The target is a (2Fe-2S) ferredoxin domain-containing protein from Bacteria.

Target sequence: MGAKDLTQVERHIFLCNGTACNEKGAEGVVVLLRQMVKEIGMDTRIHTTRTRCNGRCDDGPIVIIQPDGVWYGAVTPSVAQEIVLDHLSDNLVVDSHILYRWGASIITSQVKPRP

Starting binder, a 67-residue minibinder: DIKDFKDATIKDVTTIREKGLIKIESGIAVDKNGKEYTVTLVYFFKKSPTLGFIFENDQLLYPFKIN

In silico complex, binder last:
């Protein structure tokens, strides 16, 4: 994997791979998301980084998309496919899994396990 | 070893998402010993190959490609 031309990057995606997120399948999310981004031809426009815990792993797996300012929670492989096809490809955020959006005054807990 | 995929068959395939030139199917891969795994197949009708993802108990084992 050669050096990425950062001048071509339009979105930087942070993929939480902290211990709690990995116990919930975050490694599979990384692999699936990266493979799909490549296959839709967006691998020069999308940069991804595996991170350790981002402080919200109880809501994990966590996926953060910048500069959009969106934090997704409870990101399963199925949700990751939706993020790629809707958010990255068509600019349609996956509302049902938003934990936080830049500028919000609250954190949405709807992605946590609920009764 | 499901990694080679040549020893696996896929059954019970259903379409779980279809949008534009991309289709996603879910199915069951069966290895040579009869053990079953969940598989997701992603078809890019404009492009080849098809991507596959094999899971065990919701954990990704590995991706593969079908030409």
């Amino acid at each position: 994997m050669g050096a990425k031309d950062l001048t071509q990057v339009e979105r930087h995606i942070f993929l939480c791979n902290g211990t709690a997120c990995n116990e919930k399948g975050a490694e599979g999310v990384v692999v699936l998301l990266r493979q799909m981004v490549k296959e839709i031809g967006m691998d020069t426009r999308i940069h991804t980084t595996r991170t350790r815990c981002n402080g919200r792993c109880d809501d994990g797996p966590i996926v953060i998309i910048q500069p959009d300012g969106v934090w997704y929670g409870a990101v399963t492989p199925s949700v990751a496919q939706e993020i790629v096809l809707d958010h990255l490809s068509d600019n349609l955020v996956v509302d049902s899994h938003i934990l936080y959006r830049w500028g919000a005054s609250i954190i949405t807990s709807q992605v946590k396990p609920r009764p | 070893d499901i990694k080679d995929f040549k020893d696996a068959t896929i059954k019970d395939v259903t379409t779980i998402r279809e949008k534009g030139l991309i289709k996603i199917e879910s199915g069951i891969a069966v290895d040579k010993n009869g053990k079953e795994y969940t598989v997701t197949l992603v078809y890019f009708f404009k492009k080849s190959p098809t991507l596959g993802f094999i899971f065990e108990n919701d954990q990704l084992l590995y991706p593969f490609k079908i030409n």

Every structure and every binding outcome described here is the output of a structure prediction model; none has been measured in the laboratory.

## Round 1: arginine 17 to leucine

The starting design is the first running best. This swap is on strand 2 of the binder, where Arg17 lies against a helix of the target. Its side chain rests on the target's Leu85 and forms a salt bridge with the target's Asp86.

The leucine version is a poorer predicted binder, so Arg17 stays. The model gives no reliable placement for Leu17, so its new contacts can't be read. A likely reason is charge: leucine could still offer grease to Leu85, but it has nothing to pair with the acidic Asp86.

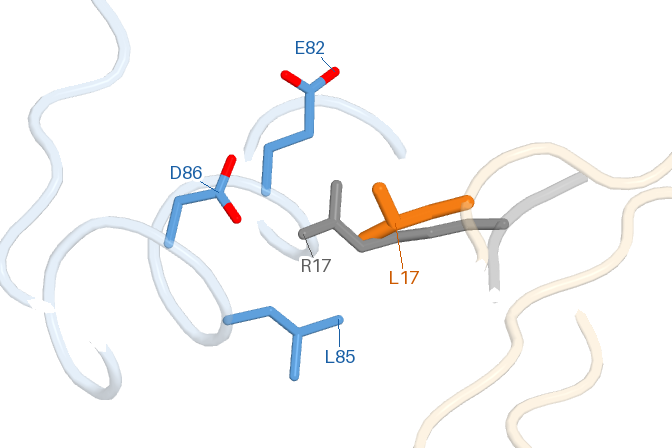
Arginine 17 (gray) to leucine (orange) on the binder, with the target's Glu82, Leu85 and Asp86 in blue. Here and below, any dashes link polar atoms that lie close in one sampled model; the text goes by what most predictions agree on, which may be fewer bonds.

## Round 2: phenylalanine 53 to glutamine

Phe53 is on strand 5 of the binder. Its ring covers a patch on a target helix made by Leu32, Gln35 and Met36.

With glutamine here, predicted affinity falls, and the running best is unchanged. The new side chain has no dependable modelled position. The probable cause is polarity: glutamine is a weaker partner than an aromatic ring for the greasy side chains of Leu32 and Met36.

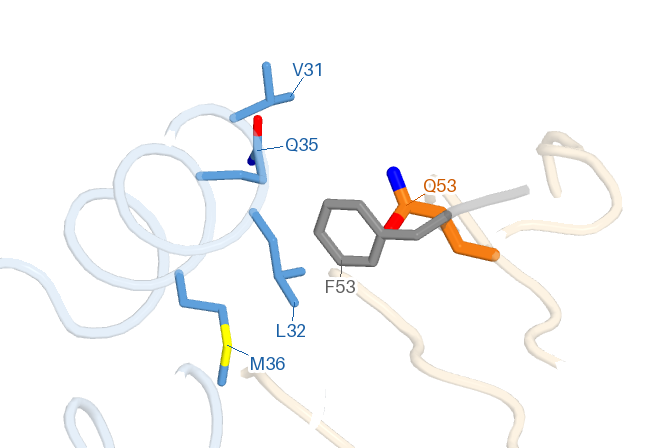
Phenylalanine 53 to glutamine, shown with the target's Val31, Leu32, Gln35 and Met36.

## Round 3: threonine 15 to leucine

Thr15 is also on strand 2, but it has no lasting contact with the target in the running best. The swap replaces a small polar side chain with a larger greasy one.

It is predicted to be neutral, and threonine is kept. Leu15 finds no steady partner on the target either, which probably explains why the change matters so little.

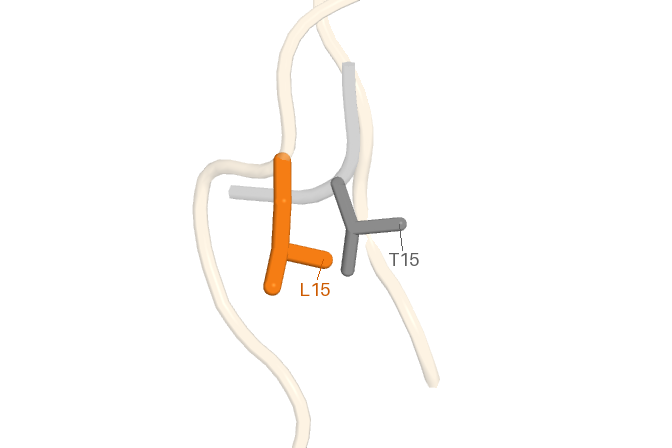
Threonine 15 to leucine, at a position with no target residue close enough to be drawn.

## Round 4: aspartate 58 to glutamate

Asp58 sits in the loop between strands 5 and 6 of the binder and makes no steady contact with the target. Glutamate keeps the negative charge and adds a little length.

Predicted binding stays level, so the design goes on with Asp58. The longer side chain still doesn't settle on any target residue. With the charge conserved and no contact made or lost, little change is to be expected.

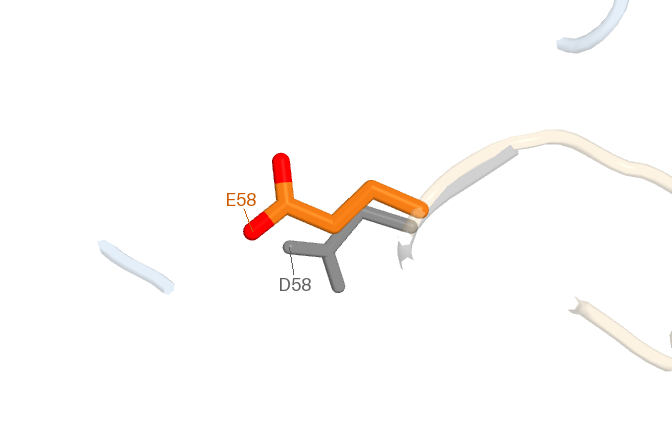
Aspartate 58 to glutamate in a binder loop, with no target residue close enough to be drawn.

## Round 5: proline 49 to threonine

Pro49 is on strand 5, near the target's Glu39, which it only grazes. Threonine brings a hydroxyl group to the same place.

Predicted affinity rises by a large margin, and the threonine version becomes the running best. Thr49 now hydrogen-bonds to Glu39. Elsewhere on the binder, Lys47 gains both packing and a salt bridge with Glu39, and the side chain of Lys19 gains a hydrogen bond to the backbone of the target's Leu85. The likely gain is a polar group facing an acidic residue that proline's side chain could not hydrogen-bond.

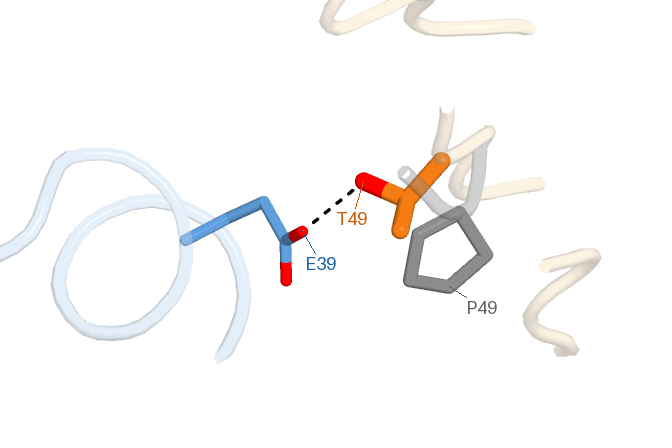
Proline 49 to threonine, beside the target's Glu39.

## Round 6: phenylalanine 45 to glutamate

Phe45 is in the loop after strand 4 of the binder. Although it is large and aromatic, it has no steady contact with the target.

Replacing it with a charged glutamate makes no real difference to predicted binding, and Phe45 remains. Glu45 has no settled target contact either. The position seems to lie outside the working interface, so its chemistry carries little weight there.

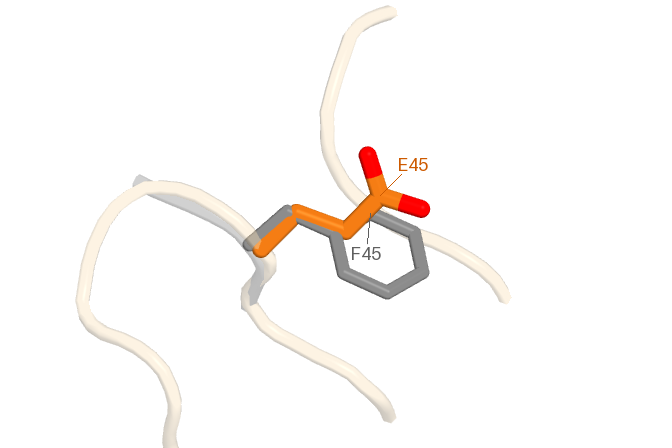
Phenylalanine 45 to glutamate, with no target residue close enough to be drawn.

## Round 7: isoleucine 24 to leucine

Ile24, on strand 3 of the binder, packs against the target's Gln81. Leucine has the same number of carbons, branched at a different point.

The swap is predicted to be deleterious, and isoleucine is retained. Leu24 still packs on Gln81. Around it, Thr40 picks up a hydrogen bond to Gln81, and Val42 and Phe53 pack on Met36, while Lys19 loses its hydrogen bond to the backbone of Leu85. On balance the contact list looks no poorer, so it does not explain the decline.

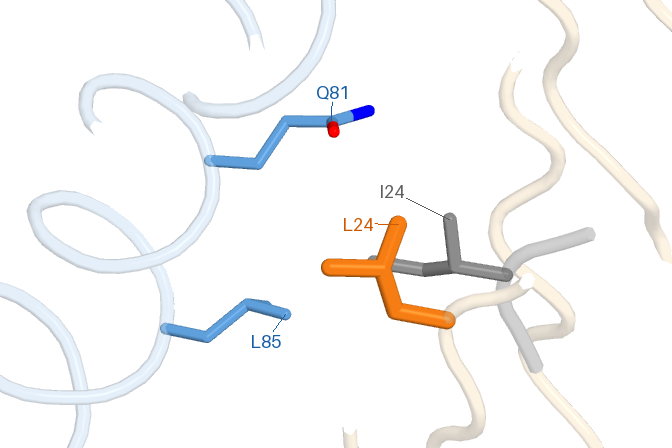
Isoleucine 24 to leucine, with the target's Gln81 and Leu85.

## Round 8: valine 42 to threonine

Val42 is on strand 4 and lightly brushes the target's Met36. Threonine is about the same size but carries a hydroxyl group.

The result is a predicted binder about as good as before, so valine holds its place. Thr42 packs on Met36 and hydrogen-bonds to Gln81. Lys19 gains a salt bridge with Asp86 but gives up its hydrogen bond to the backbone of Leu85, and Lys47 no longer packs on Glu39. The local gains may be offset by those losses.

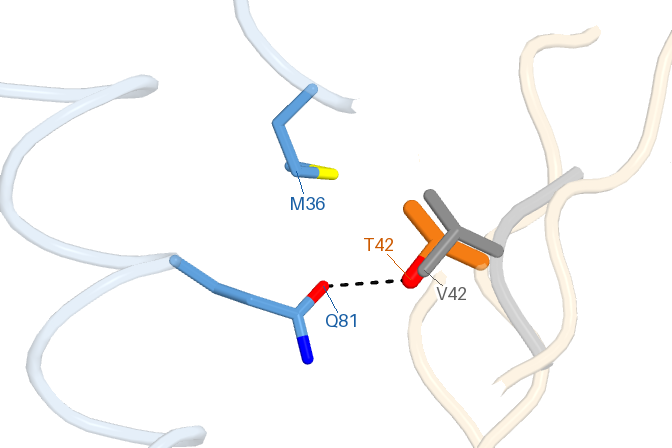
Valine 42 to threonine, with the target's Met36 and Gln81.

## Round 9: arginine 17 to glycine

This round returns to Arg17, still packed on the target's Leu85 and salt-bridged to Asp86. Glycine removes the side chain altogether.

Predicted affinity falls, and Arg17 is kept again. Gly17 has no steady contact with the target. Lys19 forms a salt bridge with Asp86, yet this does not make up the deficit. Like leucine before it, glycine lacks the positive charge, which is the plainest shared explanation.

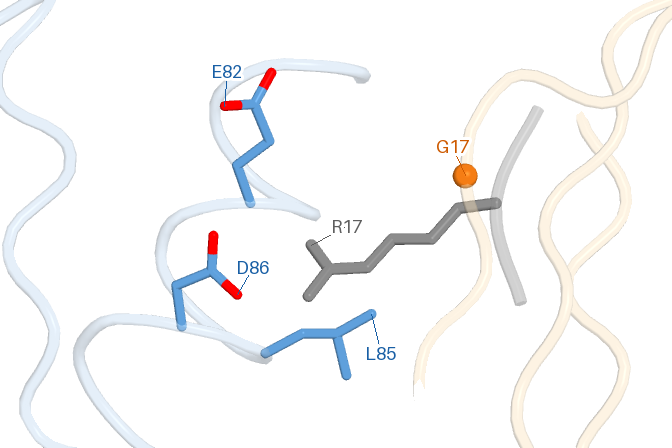
Arginine 17 to glycine, with the target's Glu82, Leu85 and Asp86.

## Round 10: valine 42 to glutamine

Val42 is tried again, still with only its light touch on Met36. Glutamine is both longer than valine and polar.

This version is a better predicted binder and becomes the running best. Gln42 packs on Met36 and hydrogen-bonds to Gln81, while Arg17 gains a salt bridge with the target's Glu82. There are costs: Ile22 loses its packing on Leu85, Leu51 its packing on Met36, and Lys47 its salt bridge with Glu39. Threonine made the same local contacts without the same benefit, so these alone can't be the reason; the new Arg17 salt bridge may contribute.

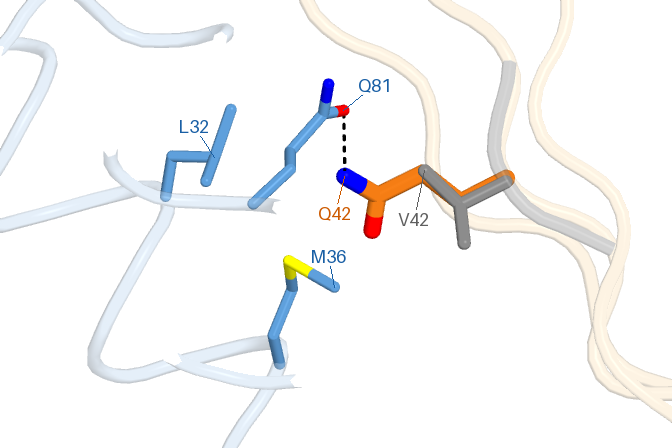
Valine 42 to glutamine, with the target's Leu32, Met36 and Gln81.

## Round 11: lysine 19 to histidine

Lys19, on strand 2, hydrogen-bonds through its side chain to the backbone of the target's Leu85 and forms a salt bridge with Asp90. Histidine is shorter, and usually carries less positive charge.

The swap gives a poorer predicted binder, and lysine stays. His19 packs on Leu85 and hydrogen-bonds to Asp90. Nearby, Ile22 regains its packing on Leu85 and Lys47 its salt bridge with Glu39. These additions don't rescue the design, perhaps because lysine's full charge suits this acidic stretch better.

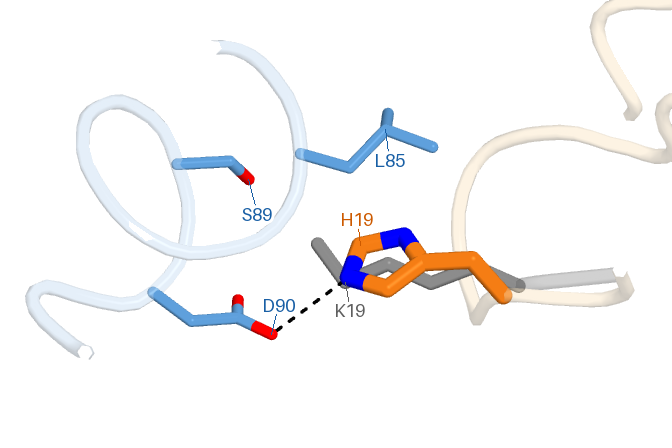
Lysine 19 to histidine, with the target's Leu85, Ser89 and Asp90.

## Round 12: aspartate 58 to glutamate, with glutamine 59 to lysine

Two neighbors change together. Asp58, in the loop, just grazes the target's Gly25. Gln59, at the start of strand 6, uses its side chain to hydrogen-bond to the backbone of the target's Asn22 and Glu23.

The pair is predicted to be deleterious, and both original residues are kept. Glu58 has no steady contact, and Lys59 retains only the hydrogen bond to the backbone of Glu23. Ile22 gains packing on Leu85, but Arg17 loses its salt bridge with Glu82, Lys19 its hydrogen bond to the backbone of Leu85, and Pro63 its packing on Gln35. Glutamate 58 alone was neutral in an earlier background, which points toward position 59 without proving it.

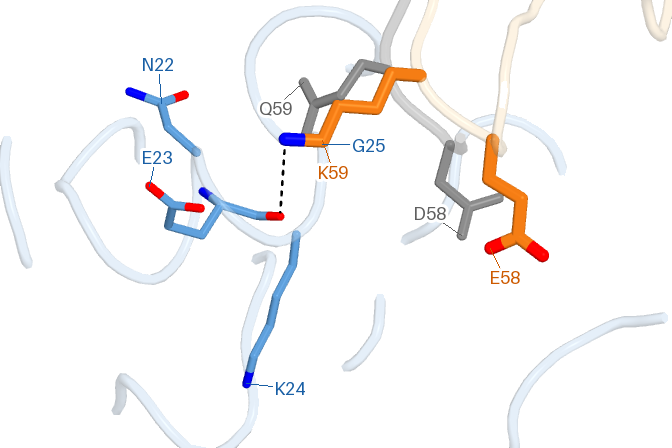
Aspartate 58 to glutamate and glutamine 59 to lysine, with the target's Asn22, Glu23, Lys24 and Gly25.

## Round 13: lysine 65 to isoleucine

Lys65 is on strand 6, near the end of the binder chain, and forms a salt bridge with the target's Glu39. Isoleucine swaps that charge for a greasy side chain.

Predicted affinity drops heavily, and Lys65 remains in the running best. The model can't place Ile65 with any certainty. Losing a positive charge opposite Glu39 is the likely problem, since isoleucine cannot form a salt bridge.

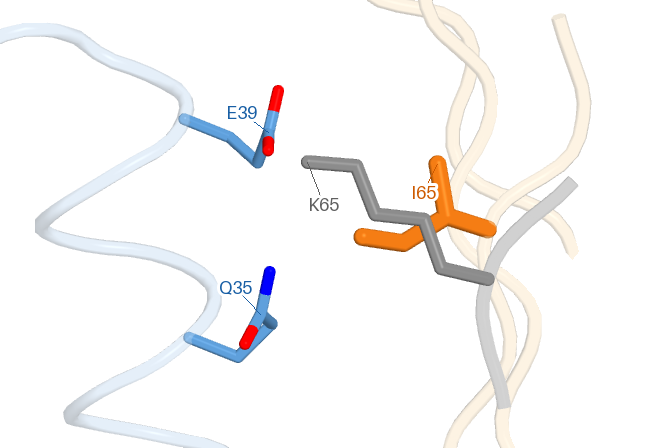
Lysine 65 to isoleucine, with the target's Gln35 and Glu39.

## Round 14: lysine 47 to proline

Lys47 lies in the loop between strands 4 and 5. It packs on the target's Glu39, and its side chain hydrogen-bonds to that residue's backbone.

Proline here makes a poorer predicted binder, so lysine is retained. Pro47 holds no steady target contact. Thr49 packs on Glu39 and Ile22 on Leu85, but Arg17 loses its salt bridge with Glu82 and Lys19 its hydrogen bond to the backbone of Leu85. The simplest reading is that proline's side chain has neither the charge nor the hydrogen-bonding group that lysine offers beside Glu39.

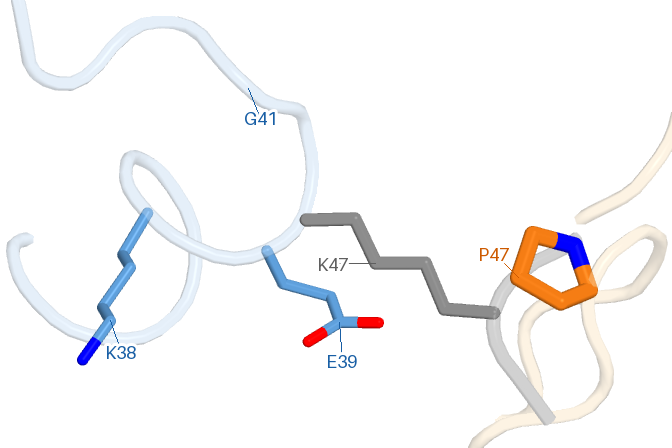
Lysine 47 to proline, with the target's Lys38, Glu39 and Gly41.

## Round 15: phenylalanine 44 to asparagine

Phe44 is on strand 4 and packs on the target's Glu39 and Ile40. Asparagine is smaller and polar.

The swap is predicted to be strongly deleterious, and phenylalanine is kept. Asn44 does hydrogen-bond to Glu39, and Phe53 gains packing on Met36. Against that, Arg17 loses its salt bridge with Glu82, Lys19 its hydrogen bond to the backbone of Leu85, and Gln42 its hydrogen bond to Gln81. One new polar contact apparently can't replace the broad greasy surface of the ring.

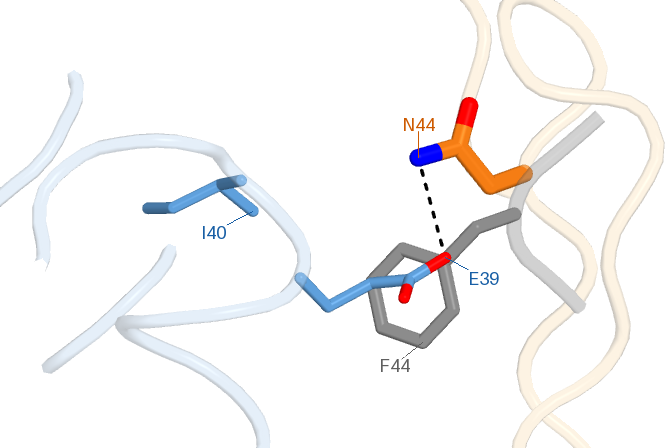
Phenylalanine 44 to asparagine, with the target's Glu39 and Ile40.

## Round 16: phenylalanine 44 to valine

The same phenylalanine, with the same packing on Glu39 and Ile40, now gives way to valine. This side chain is greasy but much smaller, and it has no ring.

Here too the predicted loss is large, and Phe44 stays. Val44 has no trustworthy modelled pose. Since a polar and a greasy replacement both do badly, the size or aromatic character of phenylalanine is probably what counts.

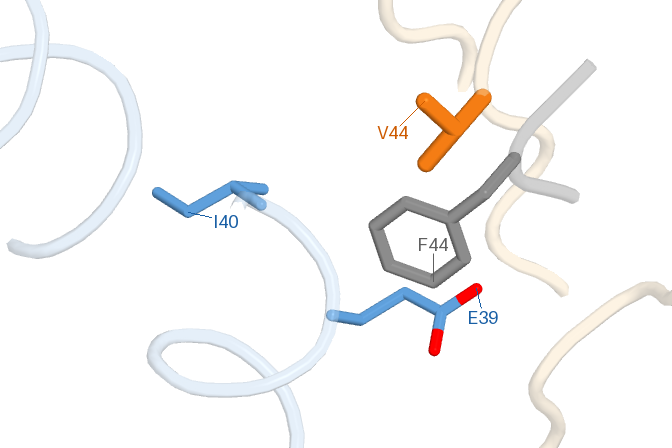
Phenylalanine 44 to valine, with the target's Glu39 and Ile40.

## Round 17: glutamate 25 to tyrosine, with proline 63 to alanine

Glu25, on strand 3, has no steady contact with the target. Pro63, on strand 6, packs on the target's Val31 and Gln35. Both change at once.

The double swap is predicted to be beneficial and becomes the running best. Tyr25 still has no steady target contact, and Ala63 touches Val31 and Gln35 only lightly. The gains appear elsewhere: Ile24 now packs on Leu85, and Asp58 on Thr76 and Pro77. No round separates the two swaps, so neither can take the credit, and the contacts don't show how they bring about these shifts.

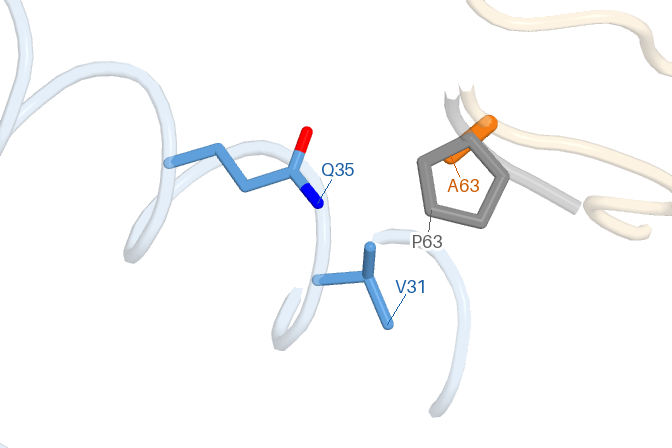
Proline 63 to alanine, with the target's Val31 and Gln35.

## The overall best

The round 17 design is the overall best, and by prediction far better than the start. It carries threonine 49, glutamine 42, tyrosine 25 and alanine 63.

Final binder: DIKDFKDATIKDVTTIREKGLIKIYSGIAVDKNGKEYTVTLQYFFKKSTTLGFIFENDQLLYAFKIN

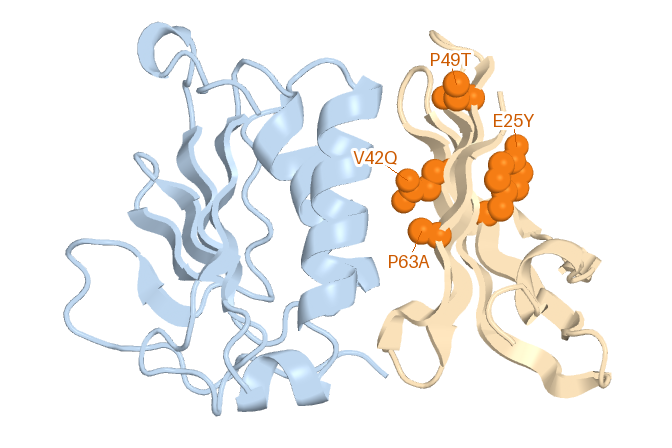
The whole final complex, with the target in pale blue, the binder in pale orange and the side chains that differ from the start as orange spheres.

## What this target wants from a binder

The predictions favor positive charge facing the target's acidic residues. Arg17 serves Glu82 and Asp86, Lys19 serves Asp90, and Lys47 and Lys65 gather around Glu39. Every replacement tried at these four positions lowers predicted affinity, including histidine at 19, which keeps some polar contact.

They also favor large aromatic side chains at two places. Phe44 covers Glu39 and Ile40, and neither asparagine nor valine can stand in for it. Phe53 covers Leu32 and Gln35, where glutamine does worse. At position 24, isoleucine is preferred to leucine, for reasons the contacts leave open.

Modest polar groups help at the edges of these patches. Threonine 49 reaches Glu39, bringing the largest single predicted gain. Glutamine 42 reaches Gln81 and Met36 and is preferred to valine or threonine. Gln59 holds the backbone of Asn22 and Glu23 and is best left alone, though lysine there was tried only alongside a change at 58.

Tyrosine 25 and alanine 63 are favored as a pair; their separate effects are unknown. Positions 15 and 45 tolerated the changes tried, as did 58 when changed alone in the starting design, so they offer little leverage. Ile22, Leu51, Phe55 and Leu60 also touch the target in the final model, but no swap tests them.

What to avoid is removing a lysine or arginine that faces an acidic residue, or shrinking Phe44. A new hydrogen bond is not enough by itself: asparagine 44 and histidine 19 each form one and still lose predicted affinity.